# Mutations in a minibinder designed against HypA

The starting design, an 83-residue minibinder, covered a patch of loops on the bacterial hydrogenase maturation factor HypA, where hydrophobic side chains lay among charged ones. All structures and changes in binding described here were computed, and none was measured.

Target sequence: MHELSITQSIVEACNERAAGARVLRVTLEVGSLSCVMPDALRFCYEVVCEGTPLQGSTLEIIRIPGLSRCHDCGATVQMDDLLSSCHCGSINLERPRGGDQLRIKSMEIEEAA

Starting binder sequence: GKNIDLEKLIKHLVNLQELFAQGEIVIDILEKEKLSKKEKIAYKKILENIIEMIEKHLPDNKEFLEFKKRVEEVVEEYVDKSQ

Structure prediction before any mutation:
Amino acid sequence: MHELSITQSIVEACNERAAGARVLRVTLEVGSLSCVMPDALRFCYEVVCEGTPLQGSTLEIIRIPGLSRCHDCGATVQMDDLLSSCHCGSINLERPRGGDQLRIKSMEIEEAA
Amino acid sequence: GKNIDLEKLIKHLVNLQELFAQGEIVIDILEKEKLSKKEKIAYKKILENIIEMIEKHLPDNKEFLEFKKRVEEVVEEYVDKSQ
């Protein structure tokens, strides 16, 4: 499953950074234009973390919208997909900036004894 | 030393089916709706953004290359030709 493979990659990256410490929380920035499905990611995270130092950890997901500007009225438009429109009804938007990232923002670890 | 590049993780995390579906919606609009010149140009830009995003992750994929060619044909027929 696509979401499972993504989750395995995240867990592997977290394990490498934790260097044997127990992980308490992982915070991800997920761009709204990345097409990553947060609910599927959460489900897979619980499954993949069993038997690892991440087991029992909290996954936080922060949605980061893409940003554009309407060429017709000048308003800033937060974009959740590439078909977004301005509140004025216009679809004539600048090429969006941001919103395509997937980043491990932070990781809380339990200090080693 | 192995470095896990987050860009490689993004390659596995993107649900490209959604981008193809968005592209199909715009193609349908261009083929079936009566649009102003301004609207046609705006939809062309949207298609260009969609193609760019897919190409970032699947540059040599056969299904994508066929989709890109179809987009080029639709733009030529319904945007560029019609002025």

The binder's first helix rested on HypA Cys35, Leu82 and Leu83. Its second met HypA Leu82, Ile91 and Asn92 and formed salt bridges with Asp72, Arg95 and Asp100. Each mutant was compared with the parent sequence, the best design up to that point. Mutations always refer to the binder.

## 1. His12 to Phe, Ile50 to Val

Loop residue His12 had no stable target contact, while Ile50, in the second helix, lay against HypA Leu82. The calculation disfavored the pair. No reliable binding arrangement emerged, and the mutations' effects could not be separated.

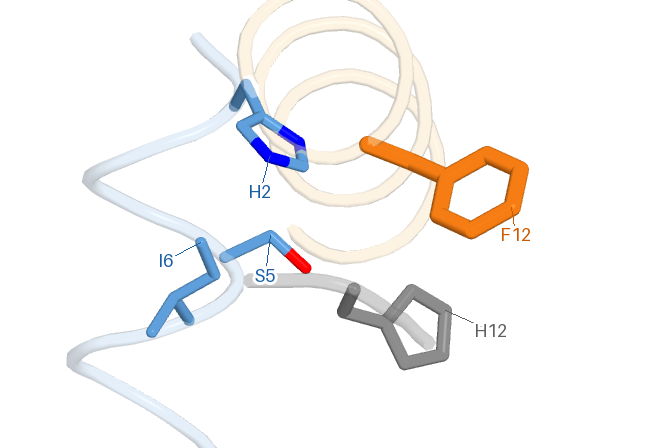
His12 to Phe is overlaid on the parent pose near HypA His2, Ser5 and Ile6 (old side chain gray, new orange, target blue). Each close-up shows one of several predicted models, with close polar atoms joined by dashes; the text counts only contacts that most of the models share.

## 2. Lys2 to Asn

Lys2, in the first strand, made no lasting contact with HypA. Predicted binding was essentially unchanged. Asn2 was equally uninvolved and was not kept.

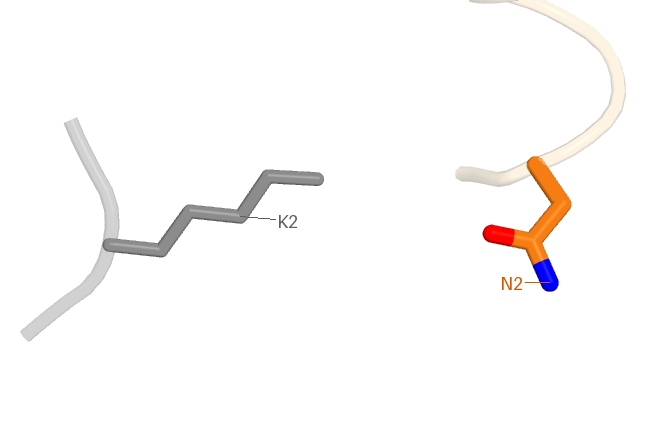
Lys2 to Asn is shown with no target residue nearby.

## 3. Ile41 to Leu

Ile41, in the second helix, did not engage the target. The calculation was indifferent to the exchange. Leucine, similar in size and hydrophobicity, also stayed off the interface.

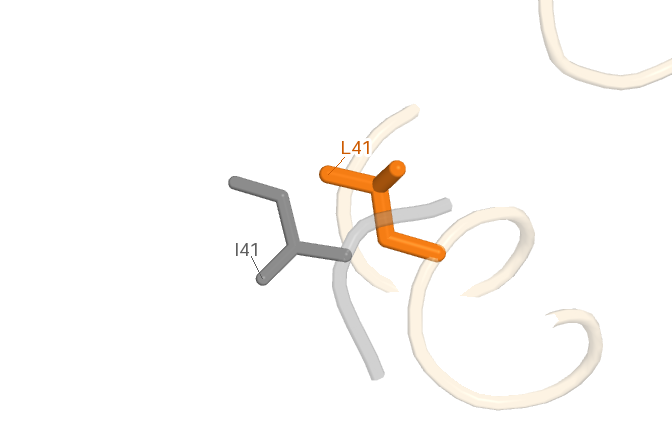
Ile41 to Leu appears without any target neighbor.

## 4. Ile10 to Lys, Leu13 to Tyr, Ile46 to Tyr

Loop residue Ile10 had no regular partner, Leu13 grazed HypA Cys35 and Val36, and helical Ile46 grazed HypA Leu82, Leu83 and Ile91. Predicted binding was weaker, with no dependable pose. The bulky tyrosines may have crowded the interface, although neither was tested alone.

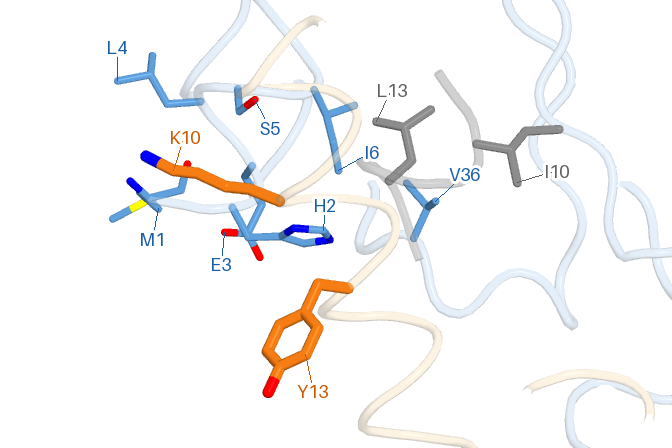
Leu13 to Tyr and Ile10 to Lys are overlaid on the parent pose beside HypA residues 1–6 and Val36.

## 5. Tyr43 to Arg

Tyr43, in the second helix, leaned on HypA Ile91. The calculation strongly favored this mutant, which became the parent sequence. Arg43 still lay against Ile91, as its long aliphatic stem allows, and binder Met53 gained contact with HypA Leu82. The helix may have seated better, but the contacts did not explain so large a gain.

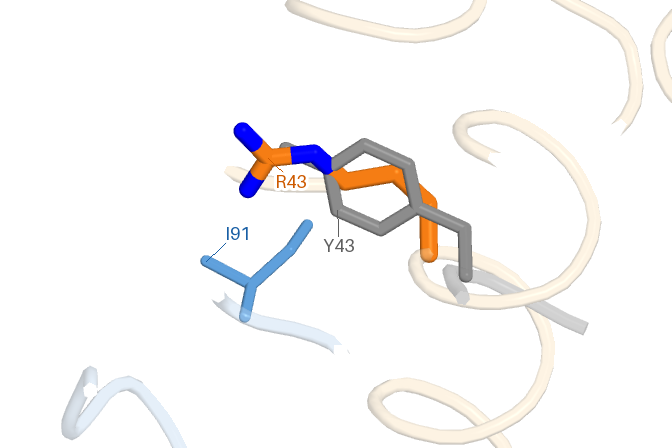
Tyr43 to Arg is shown beside HypA Ile91.

## 6. Leu19 to Ser, Asn49 to Val, Glu52 to Ile

Leu19, in the first helix, covered HypA Cys35. In the second, Asn49 brushed HypA Leu82, Arg95 and Pro96, and Glu52 formed a salt bridge with Arg95. Predicted binding was much weaker, and the binder could not be placed confidently. Losing a hydrophobic contact and a charge pair, while adding helix-unfriendly β-branched residues, plausibly contributed.

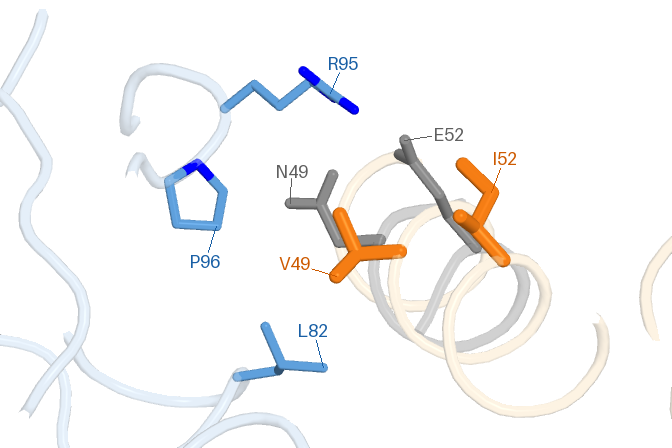
Asn49 to Val and Glu52 to Ile are overlaid on the parent pose near HypA Leu82, Arg95 and Pro96.

## 7. Asn3 to Lys, Glu7 to Asp

Neither strand residue had a persistent target contact. Predicted binding was stronger, and both mutations were carried forward. Lys3 lay against HypA Ser106, while Asp7 formed a salt bridge with Arg103 and backbone hydrogen bonds with Ile104 and Lys105. Binder Gly1 and Leu6 also hydrogen-bonded to HypA Glu108 and Lys105, respectively. The gain probably came from the N-terminus pairing with this target strand.

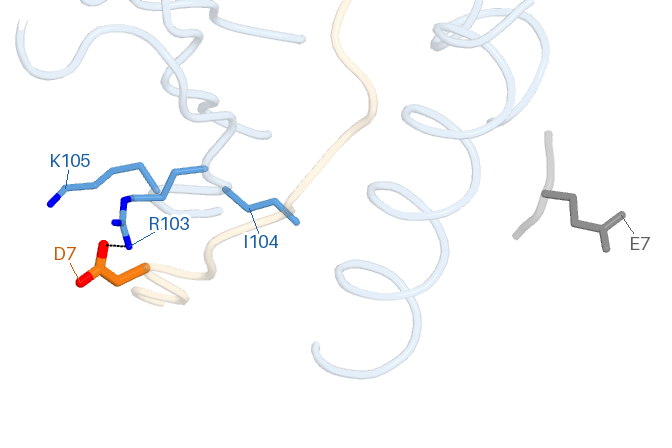
Glu7 to Asp is shown in the new pose with HypA Arg103, Ile104 and Lys105.

## 8. Glu18 to Lys

Glu18, in the first helix, rested on HypA Cys35. The charge reversal was heavily disfavored by the calculation. The binder shifted, losing its N-terminal contacts with HypA Glu108 and Ile109, and Lys18 hydrogen-bonded to the backbone of HypA Ser32, near Arg63. Repulsion from that arginine may have mattered in this pose, but did not explain the shift itself.

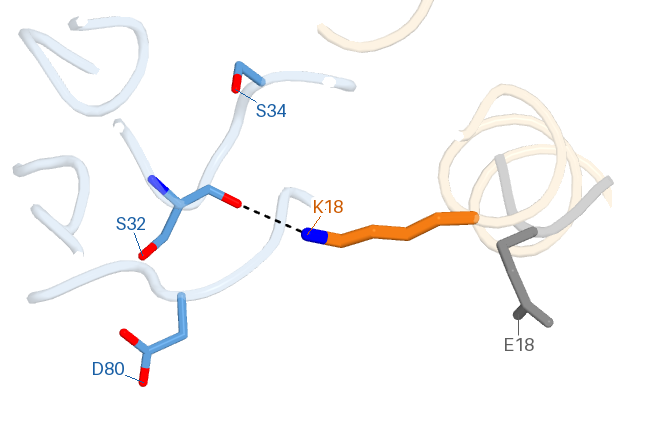
Glu18 to Lys is shown in the new pose near HypA Ser32, Ser34 and Asp80.

## 9. Asp7 to Glu, Glu18 to Lys, Glu39 to Asp

Asp7 held HypA Arg103 through Lys105, Glu18 touched HypA Cys35, and Glu39, in the second helix, had no partner. Predicted binding weakened sharply. The pose moved again, leaving Glu7 and Lys18 unengaged and Asp39 just reaching HypA Ile91. Because Lys18 alone had been costly in this parent sequence, the other mutations could not be judged.

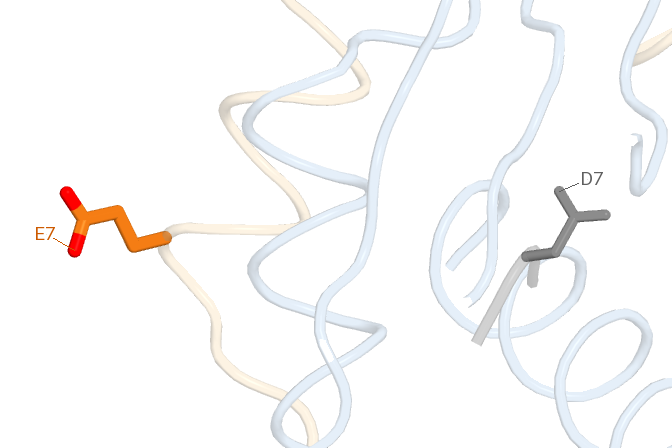
Asp7 to Glu is shown in the new pose, with no target residue nearby.

## 10. Lys8 to Leu, Leu19 to Tyr

Lys8, in the second strand, touched HypA Ala13 and paired with the Ile104 backbone; Leu19 covered HypA Cys35. The calculation showed no clear preference, so the parent sequence stayed. Leu8 kept the pairing, and Tyr19 retained Cys35 while reaching Leu82 and the Leu33 backbone. Hydrogen bonds lost at binder Asp7 and Asn15 may have offset these additions.

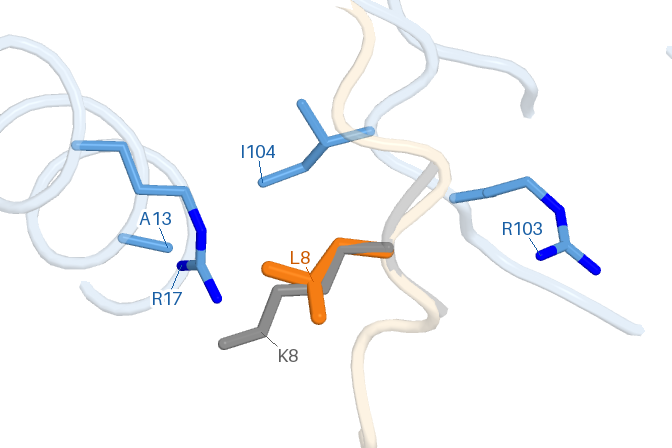
Lys8 to Leu is shown among HypA Ala13, Arg17, Arg103 and Ile104.

## 11. Leu9 to Asn, Lys11 to Pro, Leu13 to Pro

Strand residue Leu9 lay against HypA Gln101. In the following loop, Lys11 was free and Leu13 skimmed HypA His2, Ile6 and Val36. The calculation favored the combination, making it the parent sequence. Pro13 met HypA His2 through packing and a backbone hydrogen bond, Asn9 grazed Leu102 and Arg103, and Pro11 remained free. Binder Val14 and Glu18 gained HypA Ser34 and Met37, respectively. The prolines may have stiffened the loop usefully, though no mutation was isolated.

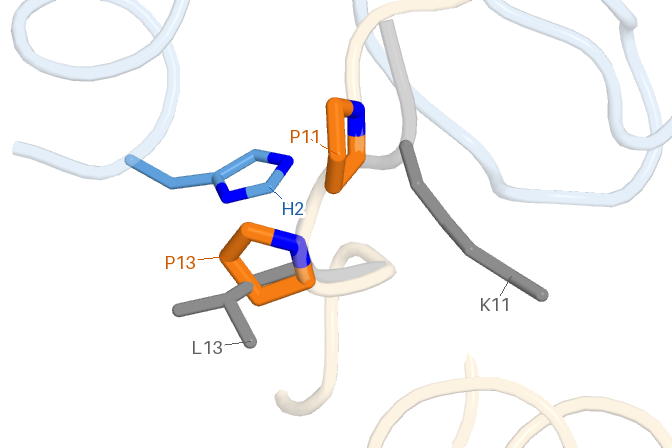
Leu13 to Pro and Lys11 to Pro are shown near HypA His2.

## 12. Lys8 to Leu, Glu18 to Lys, Ile50 to Val

Lys8 contacted HypA Ala13 and Ile104, Glu18 contacted Cys35 and Met37, and Ile50 contacted Leu82. Predicted binding held steady, and the mutant was set aside. Leu8 reached HypA Arg17, while Lys18 and Val50 kept their predecessors' partners. The earlier cost of Lys18 thus appeared to depend on the surrounding sequence, perhaps the loop.

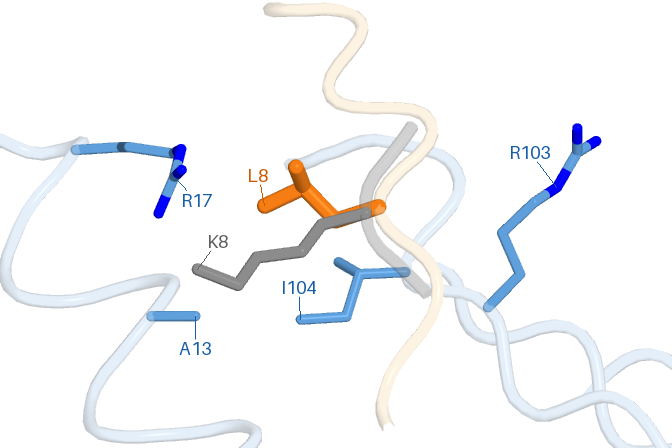
Lys8 to Leu is drawn with HypA Ala13, Arg17, Arg103 and Ile104.

## 13. Leu6 to Asn, Lys8 to Gln

Leu6, between the binder's strands, nestled among HypA Arg17, Ile104, Ser106 and Met107 and bonded to the Lys105 backbone; Lys8 touched HypA Ala13 and Ile104. The calculation registered little difference. Both replacements shed side-chain contacts but preserved the backbone hydrogen bonds, suggesting that the main chain mattered more here. Neither was retained.

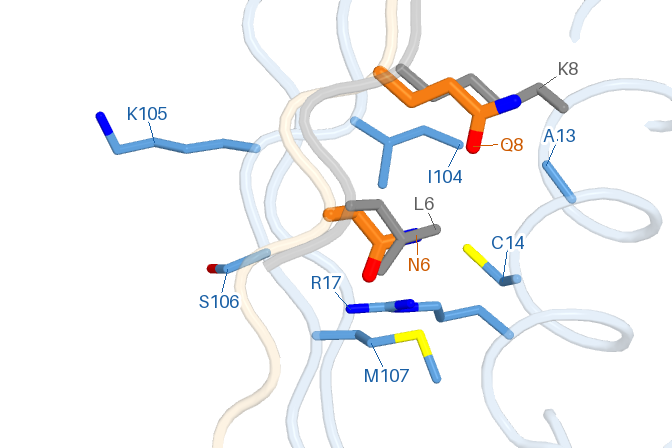
Leu6 to Asn and Lys8 to Gln face HypA Ala13, Cys14, Arg17 and residues 104–107.

## 14. Leu19 to Tyr, Ile50 to Val

Leu19 sat on HypA Cys35 and Ile50 on Leu82. Predicted binding was comparable, leaving the parent sequence in place. Val50 kept Leu82, and Tyr19 spread across Leu33, Cys35 and Leu82. Binder His12 and Pro13 lost some contacts and Pro13 found others, so the interface seemed rearranged without net gain.

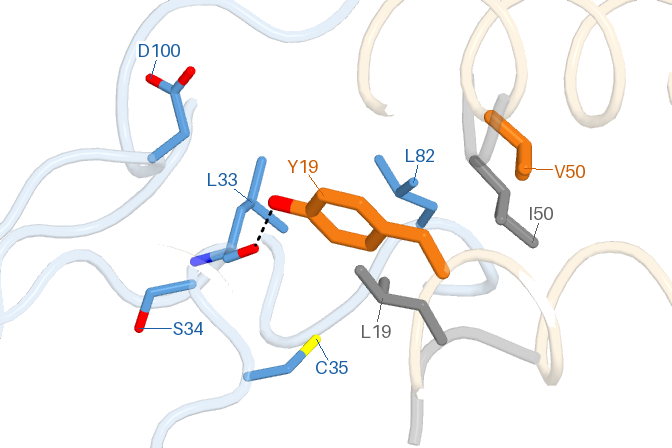
Leu19 to Tyr and Ile50 to Val are shown with HypA Leu33, Ser34, Cys35, Leu82 and Asp100.

## 15. Lys8 to Leu, Lys45 to Gln

Lys8 met HypA Ala13 and Ile104, while Lys45, in the second helix, hydrogen-bonded to HypA Asn92 and the Leu93 backbone. The calculation neither favored nor disfavored the pair. Leu8 lay against Ile104 and Gln45 only brushed Leu93, implying that the Lys45 bonds were dispensable.

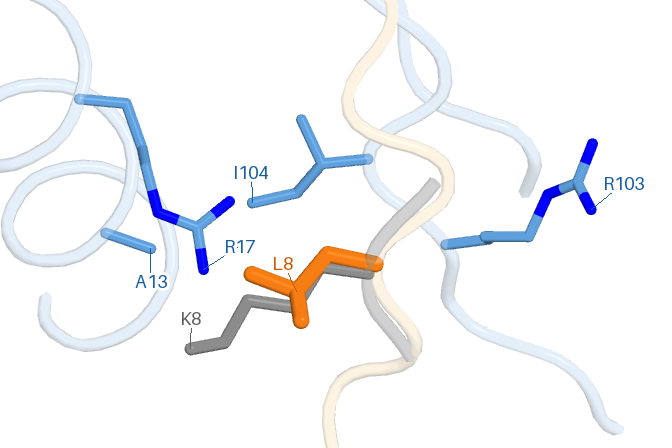
Lys8 to Leu appears beside HypA Ala13, Arg17, Arg103 and Ile104.

## 16. Lys8 to Leu

Lys8 touched HypA Ala13 and paired with Ile104. Changing it alone left predicted binding about level, and lysine stayed. Leu8 traded Ala13 for Arg17 and kept the backbone pairing, which probably explained the position's tolerance.

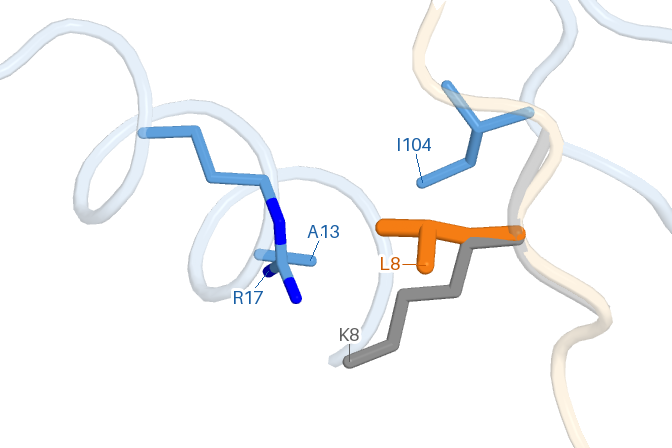
Lys8 to Leu is shown near HypA Ala13, Arg17 and Ile104.

## 17. Leu19 to Lys, Ala42 to Gln, Lys56 to Tyr

Leu19 covered HypA Cys35; in the second helix, Ala42 touched HypA Ile91 and Lys56 formed a salt bridge with Asp100. Predicted binding was far weaker. Lys19 and Gln42 kept their partners, but Tyr56 had none, and binder Asn15 lost its hydrogen bonds to HypA Ser34 and Cys35. Both the missing salt bridge and the charge beside Cys35 were plausible causes.

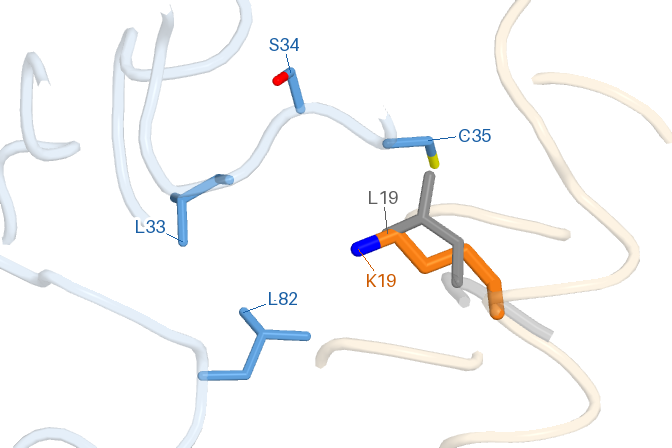
Leu19 to Lys is shown with HypA Leu33, Ser34, Cys35 and Leu82.

## 18. Ile50 to Val

Ile50 lay against HypA Leu82. Shortening it had no clear effect on predicted binding and was not adopted. Val50 still reached Leu82, although binder Met53 no longer did. This tolerance pointed toward Phe12 as the liability in mutant 1, albeit in a different parent sequence.

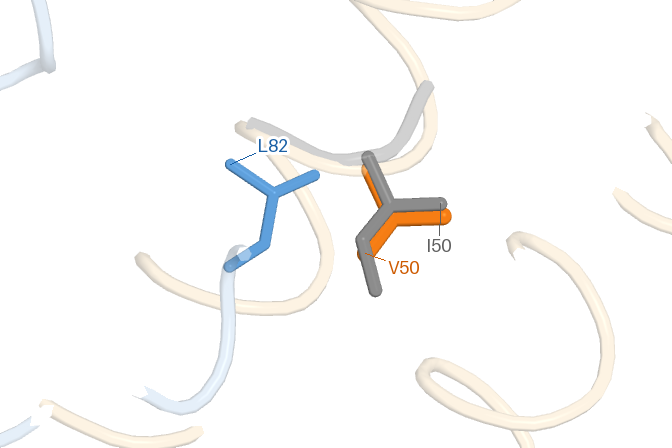
Ile50 to Val is shown against HypA Leu82.

## 19. Lys3 to Leu, Glu52 to Met, Lys56 to Phe

Lys3 touched HypA Ser106, while Glu52 and Lys56 formed salt bridges with HypA Arg95 and Asp100, respectively. The calculation strongly disfavored this mutant. Leu3 kept Ser106, but Met52 merely lay against Arg95, Phe56 was unengaged, and binder Asn15 lost its backbone bond to HypA Ser34. The lost charge pairs were the likeliest cause, consistent with mutants 6 and 17.

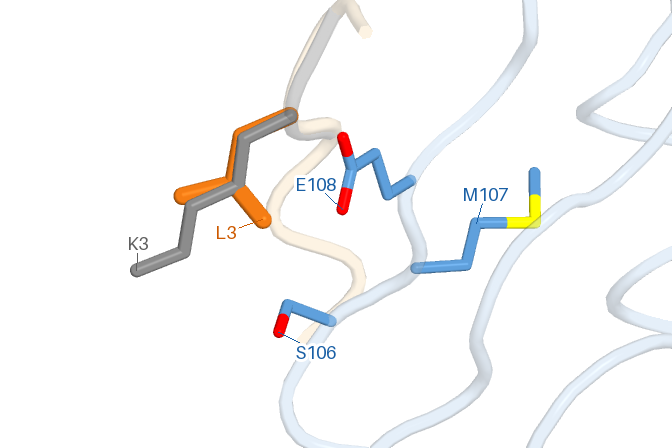
Lys3 to Leu is shown beside HypA Ser106, Met107 and Glu108.

## The final design and the preferences of HypA

The best design was mutant 11, carrying Asn3 to Lys, Glu7 to Asp, Leu9 to Asn, Lys11 to Pro, Leu13 to Pro and Tyr43 to Arg. Its predicted binding was far stronger than the starting design's, with a confidently modelled interface.

Final binder sequence: GKKIDLDKNIPHPVNLQELFAQGEIVIDILEKEKLSKKEKIARKKILENIIEMIEKHLPDNKEFLEFKKRVEEVVEEYVDKSQ

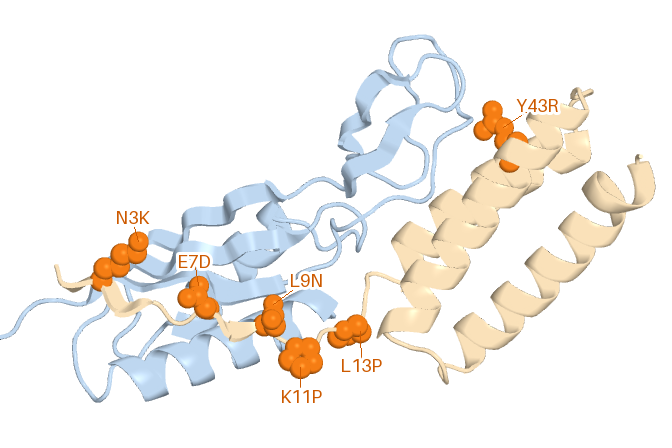
The final complex shows HypA in pale blue, the binder in pale orange and the mutated side chains as orange spheres.

The predictions favored an N-terminal segment paired backbone to backbone with HypA Leu102 through Ile109, with binder Asp7 facing the target's Arg103 and Lys105. They also favored a proline-containing loop that met HypA His2 and let binder Asn15 hydrogen-bond to Ser34 and Cys35. On the helices, the preferred design placed hydrophobic side chains at binder positions 19, 25, 46, 50 and 53 against HypA Cys35, Leu82, Leu83 and Ile91, and arginine rather than tyrosine at 43. Binder positions 6, 8 and 45 tolerated substitution.

The calculations argued against removing binder Glu52 or Lys56, the partners of HypA Arg95 and Asp100, and against serine or lysine at 19, although these changes were tested only in combinations. Lysine at 18 was a risk, tolerated only in a mutant with the proline-containing loop.